The target is Sigma-24 from Porphyromonas, possibly just one domain of it: MNKSDILSDEACIMRVIEGDTEAFGLLVARYNNRLLNWLLPLVDDRLDAEDMVQEVMVKAYLQIKSFHGNSSFSTWLYRIAYNNAISRYRKNKAKFAEIPLDDSLINIKEEEDTTPSTQSPEALRWALKKLDPREQTLLMLYYSENKSISEISRITGQSTSNVKIRLYRLRGKLKKEMSNYDEKE

The starting design is a 71-residue minibinder: DPEEEAEIAEIARLMAGDDSDEALQALMIKLAPLAERIQRVGFRDLEERRRLEARYQRAKRASREIRKARQ

This is the structural model for those sequences.
Amino acid sequence: MNKSDILSDEACIMRVIEGDTEAFGLLVARYNNRLLNWLLPLVDDRLDAEDMVQEVMVKAYLQIKSFHGNSSFSTWLYRIAYNNAISRYRKNKAKFAEIPLDDSLINIKEEEDTTPSTQSPEALRWALKKLDPREQTLLMLYYSENKSISEISRITGQSTSNVKIRLYRLRGKLKKEMSNYDEKE
Amino acid sequence: DPEEEAEIAEIARLMAGDDSDEALQALMIKLAPLAERIQRVGFRDLEERRRLEARYQRAKRASREIRKARQ
């Protein structure tokens, strides 16, 4: 049984604020690998991703007294992580005339009510890698981390309307890429 | 400065360690005071801030070399 699984995030935070630095280690144990896996698409190299997650944890520790409970600790931590990762991602891509993820292309989408042809884990992994890293991180917040639209809006700084539209479009794009994998067989 | 070198090595080892609760707690016991000193000094003493940041950066680089060697 893991100590980090016993205490709530809120209990750990209260201990940290009162000076118990070891309690923050429990929060780190709880989130370290989740953050690493989530941020990996935005970073070219696993060692760089590990360094980034550690930097995020130090930032969170130093800012812990600013956490006021207006969101879950998880959502607050993920916002810090996203801001660091996306800032680095944008810097690394600045050499090419940077085209922002274009919200204007999301205004209209066709509703495709197609039955999935296959659901192989290999096809899903392959299809995810066809998406822009920023698209991958958005999908993972919703499907892997079970974040609500409102929480994703807080983490990414996008409006709730924009998050809904992007997730809908990305689901369709993902289904298309999975179908392409199966046809390539 | 043998004491400083020992501290840097210990932080680097912990940064490169596993993600067990005990290891991560030990890391925070060592790392948090350094991070708090850097924040407290701020820009009031740029030489001391630079010295503390160099210590942190040395630990990070040493940790990365440990992790790289494991690949």

The site is mostly helical. The binder's second helix lies along a largely nonpolar stretch of the target that includes Phe24, Val28, Val58, Tyr61 and Leu62. Its third helix faces an acidic patch, where the target's Asp45, Asp48, Glu50 and Asp51 surround Leu47. Every structure and binding outcome here is computed, not measured. Each swap is made on the best design so far, the reference, which at first is the starting design.

Our model estimates that swapping the binder's Gln25 to Tyr leaves binding about the same. On the second helix, the glutamine hydrogen-bonds to the backbone of the target's Glu22 and touches Gly25 and Leu26. Tyrosine instead lies against Gly25, Val28 and Ala29, while the binder shifts and loses contacts elsewhere. The gains and losses may cancel, and the swap is not kept.

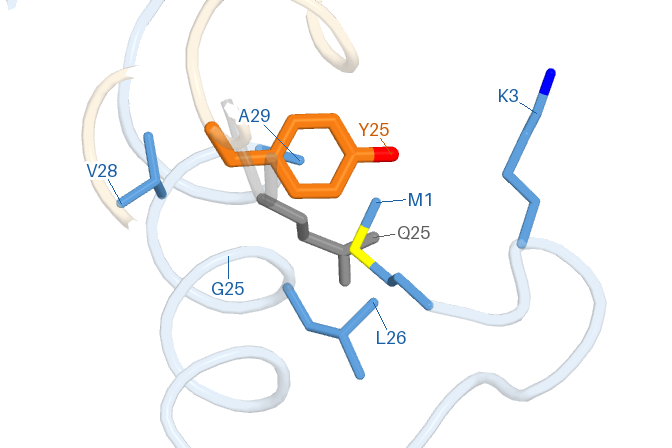
Gln25 to Tyr, with the old side chain gray, the new one orange, and target residues, including Gly25, Val28 and Ala29, blue. These views use one predicted model apiece and draw its polar contacts as dashes; some don't hold up in repeat predictions, and the text doesn't count them.

Our calculations indicate that Ile29 to Arg strongly disfavors complex formation. One turn further along, the isoleucine rests against the target's Glu22. Arginine might seem a natural partner for that acid, but the model finds no reliable placement for the binder. Compact nonpolar packing may matter more here than charge.

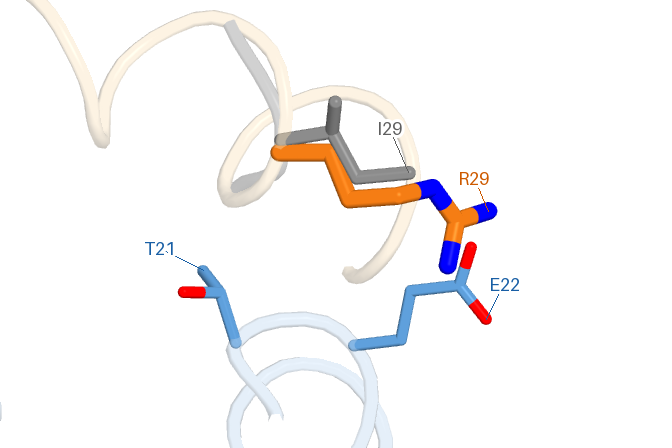
Ile29 to Arg, beside the target's Thr21 and Glu22.

With Arg64 to Tyr included, the binder is expected to track the reference closely. This third-helix arginine forms salt bridges with the target's Asp45, Asp48 and Asp51 and leans on Leu47. Tyrosine keeps only the leucine contact, and the binder's Gln71 now reaches Leu47 too. Those salt bridges thus seem replaceable, though the swap is not carried forward.

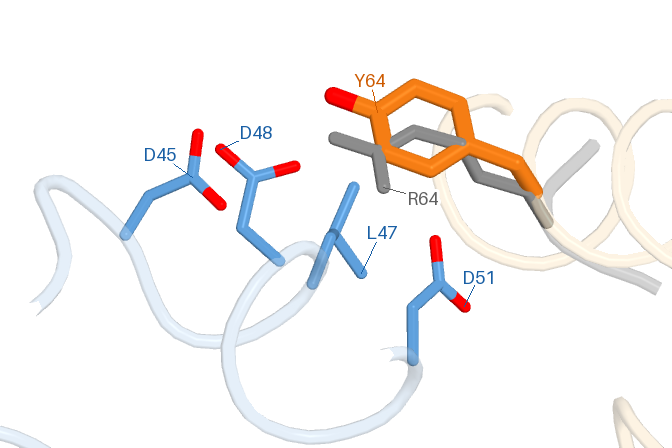
Arg64 to Tyr, with the target's Asp45, Leu47, Asp48 and Asp51.

In this model, Lys68 to Leu appears to leave the binder no better or worse at binding. Both side chains touch the target's Leu47 from near the end of the third helix, which suggests that lysine contributes through its hydrocarbon stem. The reference keeps Lys68.

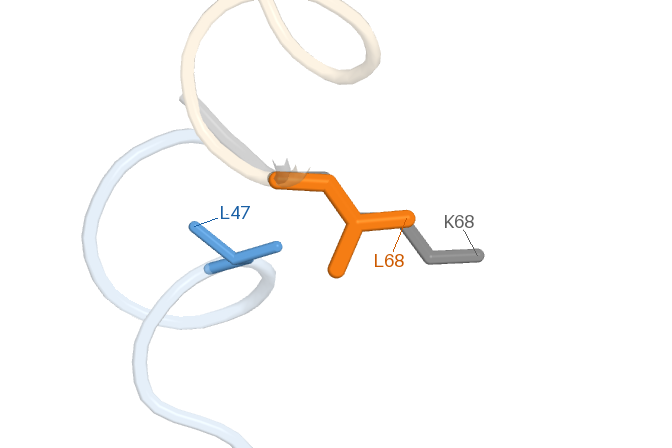
Lys68 to Leu, next to the target's Leu47.

The Arg64 to Gln variant loses much of its predicted affinity. Where arginine engaged the target's aspartates and Leu47, glutamine yields no trustworthy complex. Lost charge alone is an unlikely explanation, since tyrosine is tolerated. Glutamine may also be too small to cover the leucine.

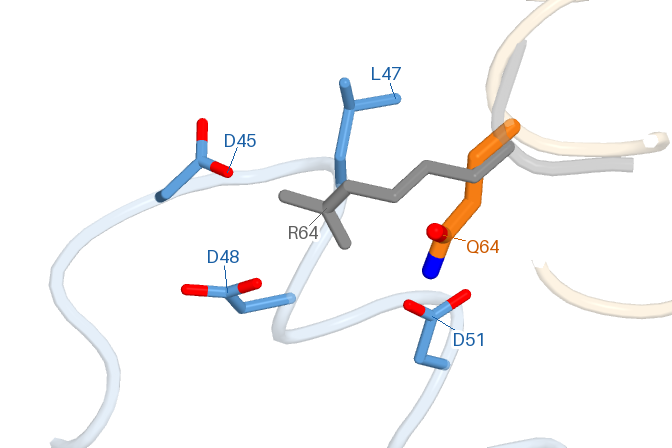
Arg64 to Gln, near the target's Leu47 and surrounding aspartates.

Our model estimates that Arg64 to Lys diminishes binding. Lysine keeps the salt bridge to the target's Asp48 and touches Asp51, but leaves Asp45 and Leu47. Asp51 also exchanges its bridge with the binder's Arg67 for one with Lys60. Taken together, the swaps at position 64 suggest that a large, flat-ended side chain against Leu47 counts for more than positive charge alone.

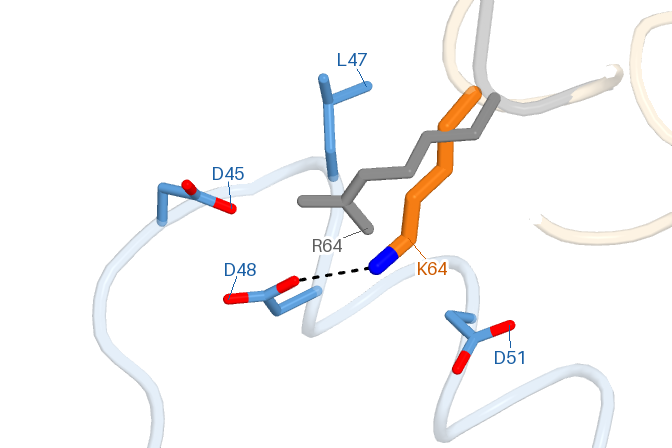
Arg64 to Lys, among the target's Asp45, Leu47, Asp48 and Asp51.

Our calculations indicate that Asp19 to Leu weighs heavily against complex formation. The aspartate sits in the loop between the binder's first two helices and hydrogen-bonds to the target's Asn33. Leucine cannot make that bond, and the binder's position becomes uncertain. Aspartate often stabilizes turns, so the loop itself may also suffer.

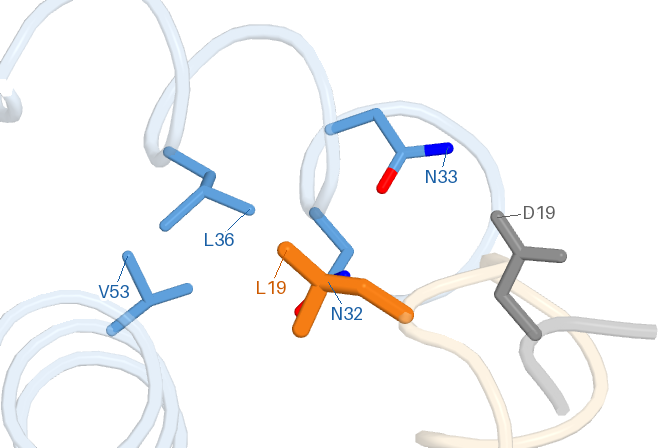
Asp19 to Leu, with the target's Asn32, Asn33, Leu36 and Val53.

With Arg67 to Glu included, the binder is predicted to fall far short of the reference. From the third helix, arginine bridges to the target's Glu50 and Asp51 and hydrogen-bonds to the backbone of Leu47. With glutamate, no convincing complex emerges, plausibly because the acidic patch repels it.

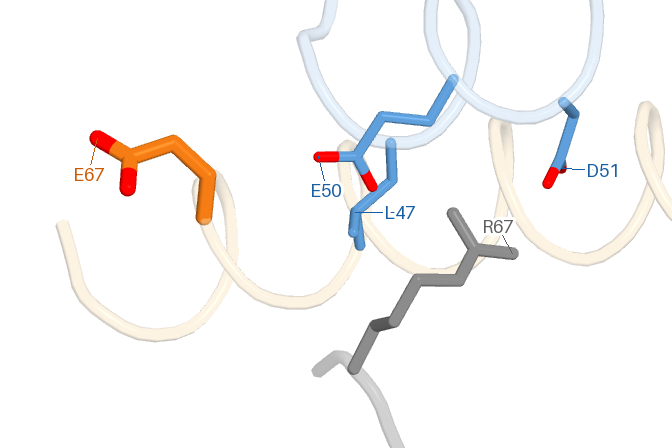
Arg67 to Glu, facing the target's Leu47, Glu50 and Asp51.

In this model, Gln39 to Val appears to leave the binder much worse at binding. The glutamine meets the target's Leu62 late in the second helix, and the valine design cannot be placed with confidence. That contact hardly explains so large a loss, though valine's shorter reach and poor fit to helices could contribute.

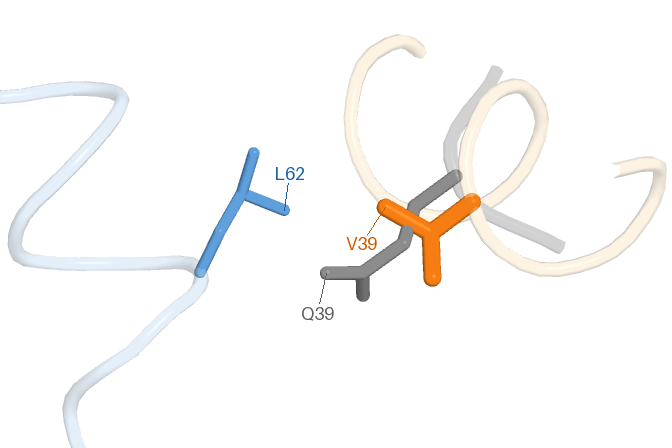
Gln39 to Val, beside the target's Leu62.

The Leu31 to Asp variant suffers a large drop in computed affinity. Leucine, midway along the second helix, sits against the target's Val58, whereas aspartate leaves the binding mode unresolved. Pressing a charge against a nonpolar surface probably costs hydration and returns little.

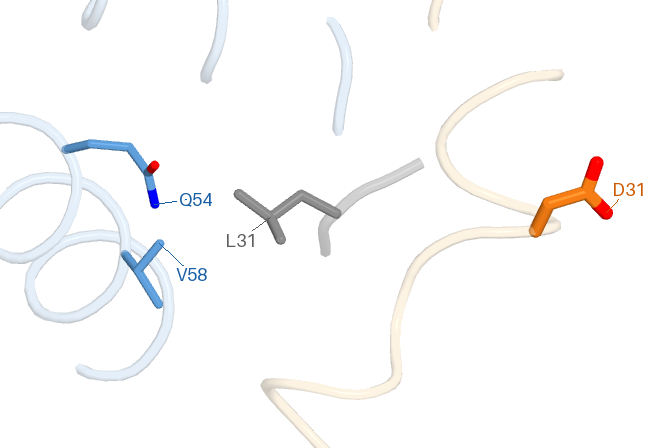
Leu31 to Asp, near the target's Gln54 and Val58.

Our model estimates that Arg67 to Asn sharply diminishes binding. Asparagine is short and neutral, unable to reproduce arginine's salt bridges to the target's Glu50 and Asp51, and no dependable arrangement is found. Since both it and glutamate fare badly, position 67 seems to need reach, positive charge or both.

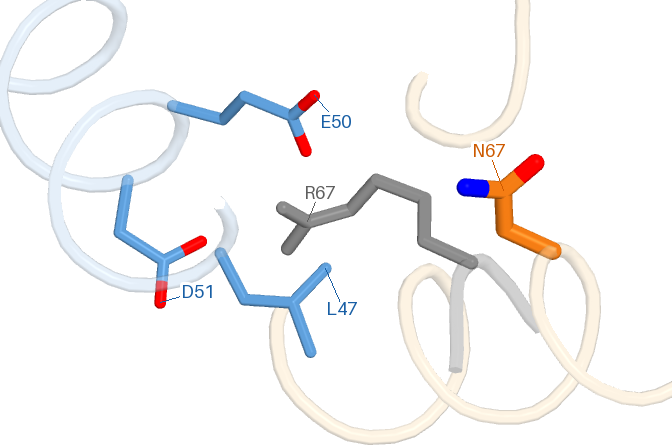
Arg67 to Asn, with the target's Leu47, Glu50 and Asp51.

Our calculations indicate that Ala32 to Leu strongly favors complex formation. This second-helix alanine touches only the target's Tyr61, while leucine also reaches Thr21, Phe24 and Val58, apparently filling a hydrophobic hollow. The binder shifts, bringing its Met28 onto the target's Met57 and its Leu31 onto Gln54. Some contacts go, including the bond from the binder's Asp19 to Asn33, but the new packing seems to outweigh them. This design becomes the reference.

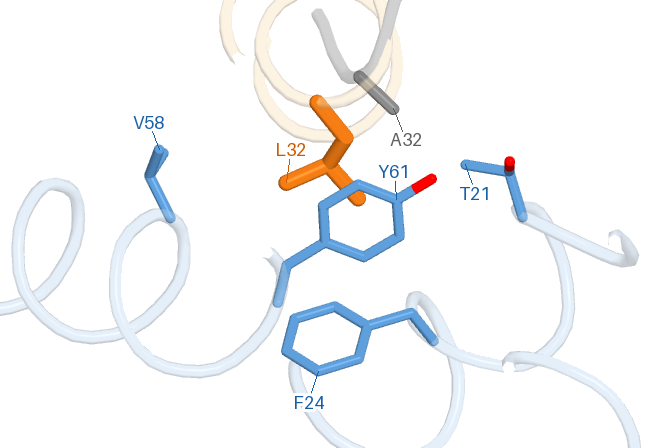
Ala32 to Leu, among the target's Thr21, Phe24, Val58 and Tyr61.

With Arg64 to Lys added to the Leu32 design, the binder is expected to underperform the reference by a wide margin. Here arginine touches the target's Leu47 and bridges to Asp48 and Asp51, whereas lysine engages only Asp51. The newly gained contacts of the binder's Met28 and Leu31 also disappear, which may explain why the swap costs more this time.

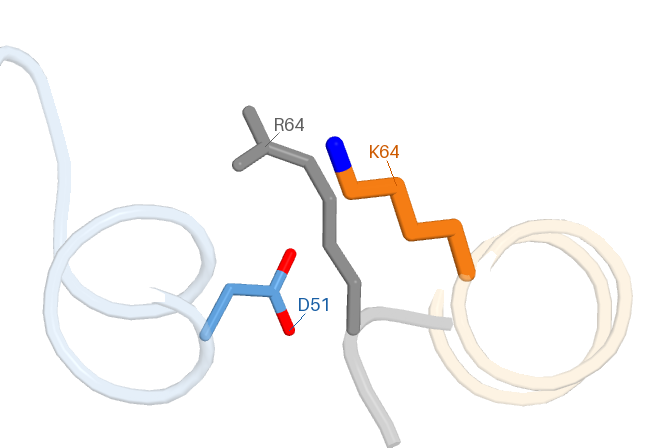
Arg64 to Lys, next to the target's Asp51.

In this model, Gln71 to Asp appears to make the binder far poorer at binding. The glutamine, at the binder's C terminus, rests on the target's Leu47, while aspartate makes no lasting contact. Its shorter reach and its negative charge near the acidic patch are both plausible causes.

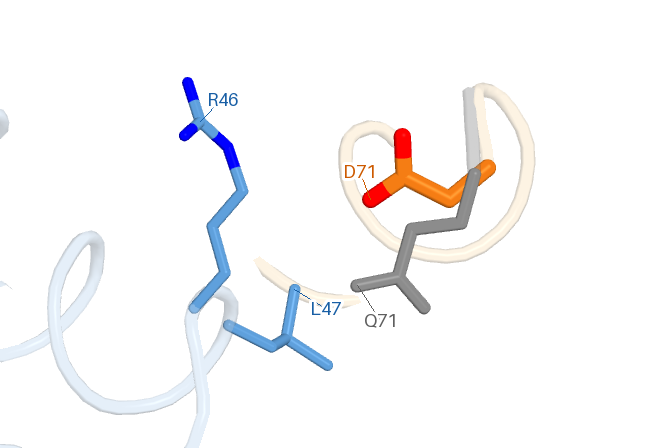
Gln71 to Asp, with the target's Arg46 and Leu47.

The Gln25 to Met variant gains predicted affinity. In the reference, the glutamine hydrogen-bonds to the backbone of the target's Gly25. Methionine trades that bond for nonpolar contact with Gly25, Val28 and Ala29. Tyrosine reached the same residues without benefit, so a flexible chain may fit better, although tyrosine was tried without Leu32. Met25 joins Leu32 in the new reference.

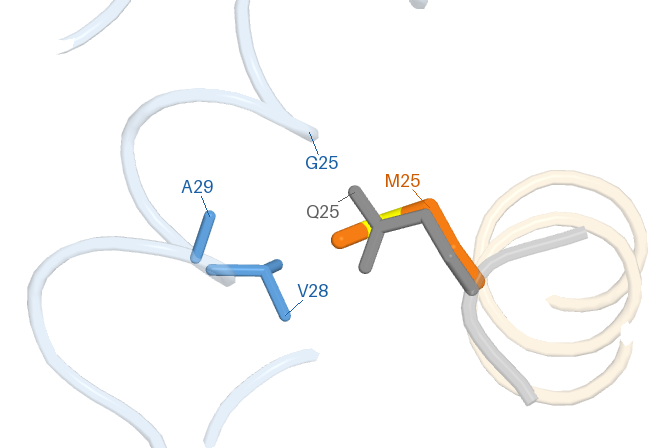
Gln25 to Met, beside the target's Gly25, Val28 and Ala29.

Our model estimates that Ala35 to Leu greatly weakens binding. A turn beyond Leu32, the alanine sits against the target's Leu62. Leucine meets Val58 instead, and the binder shifts: its Leu24 takes over Val28 and Ala29 from Met25, and its Met28 leaves Met57. There is probably too little room here for a larger side chain, and the reference stands.

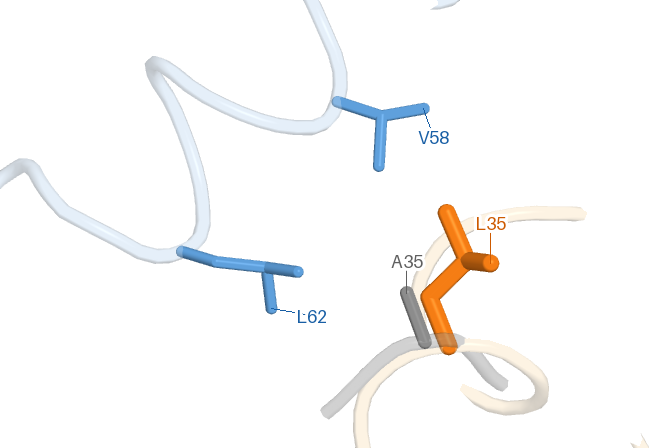
Ala35 to Leu, near the target's Val58 and Leu62.

The best design carries Ala32 to Leu and Gln25 to Met, has a confidently modeled interface, and is predicted to bind far better than the start: DPEEEAEIAEIARLMAGDDSDEALMALMIKLLPLAERIQRVGFRDLEERRRLEARYQRAKRASREIRKARQ

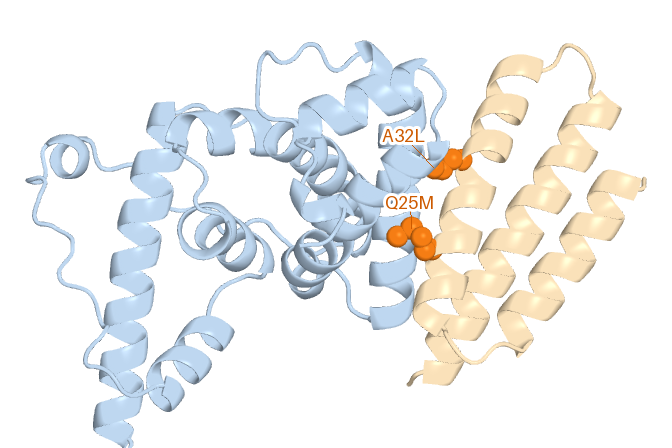
The final complex, with the target pale blue, the binder pale orange, and the swapped side chains, Met25 and Leu32, as orange spheres.

Against this target, the predictions favor a second helix whose nonpolar side chains match the space available: leucine at 32 among the target's Phe24, Val58 and Tyr61, methionine at 25 over Val28 and Ala29, and a small alanine at 35 beside Leu62. The binder's Met28, Leu31 and Glu36 complete that face. On the third helix, they favor arginine at 67 for the target's Glu50 and Asp51, and a large side chain at 64 that reaches Leu47, either arginine or, in the starting design at least, tyrosine. Position 68 accepts lysine or leucine. They also favor keeping the binder's Asp19, Gln39 and Gln71, and avoiding charge at 29 or 31, acids facing the acidic patch, lysine or glutamine at 64, and extra bulk at 35.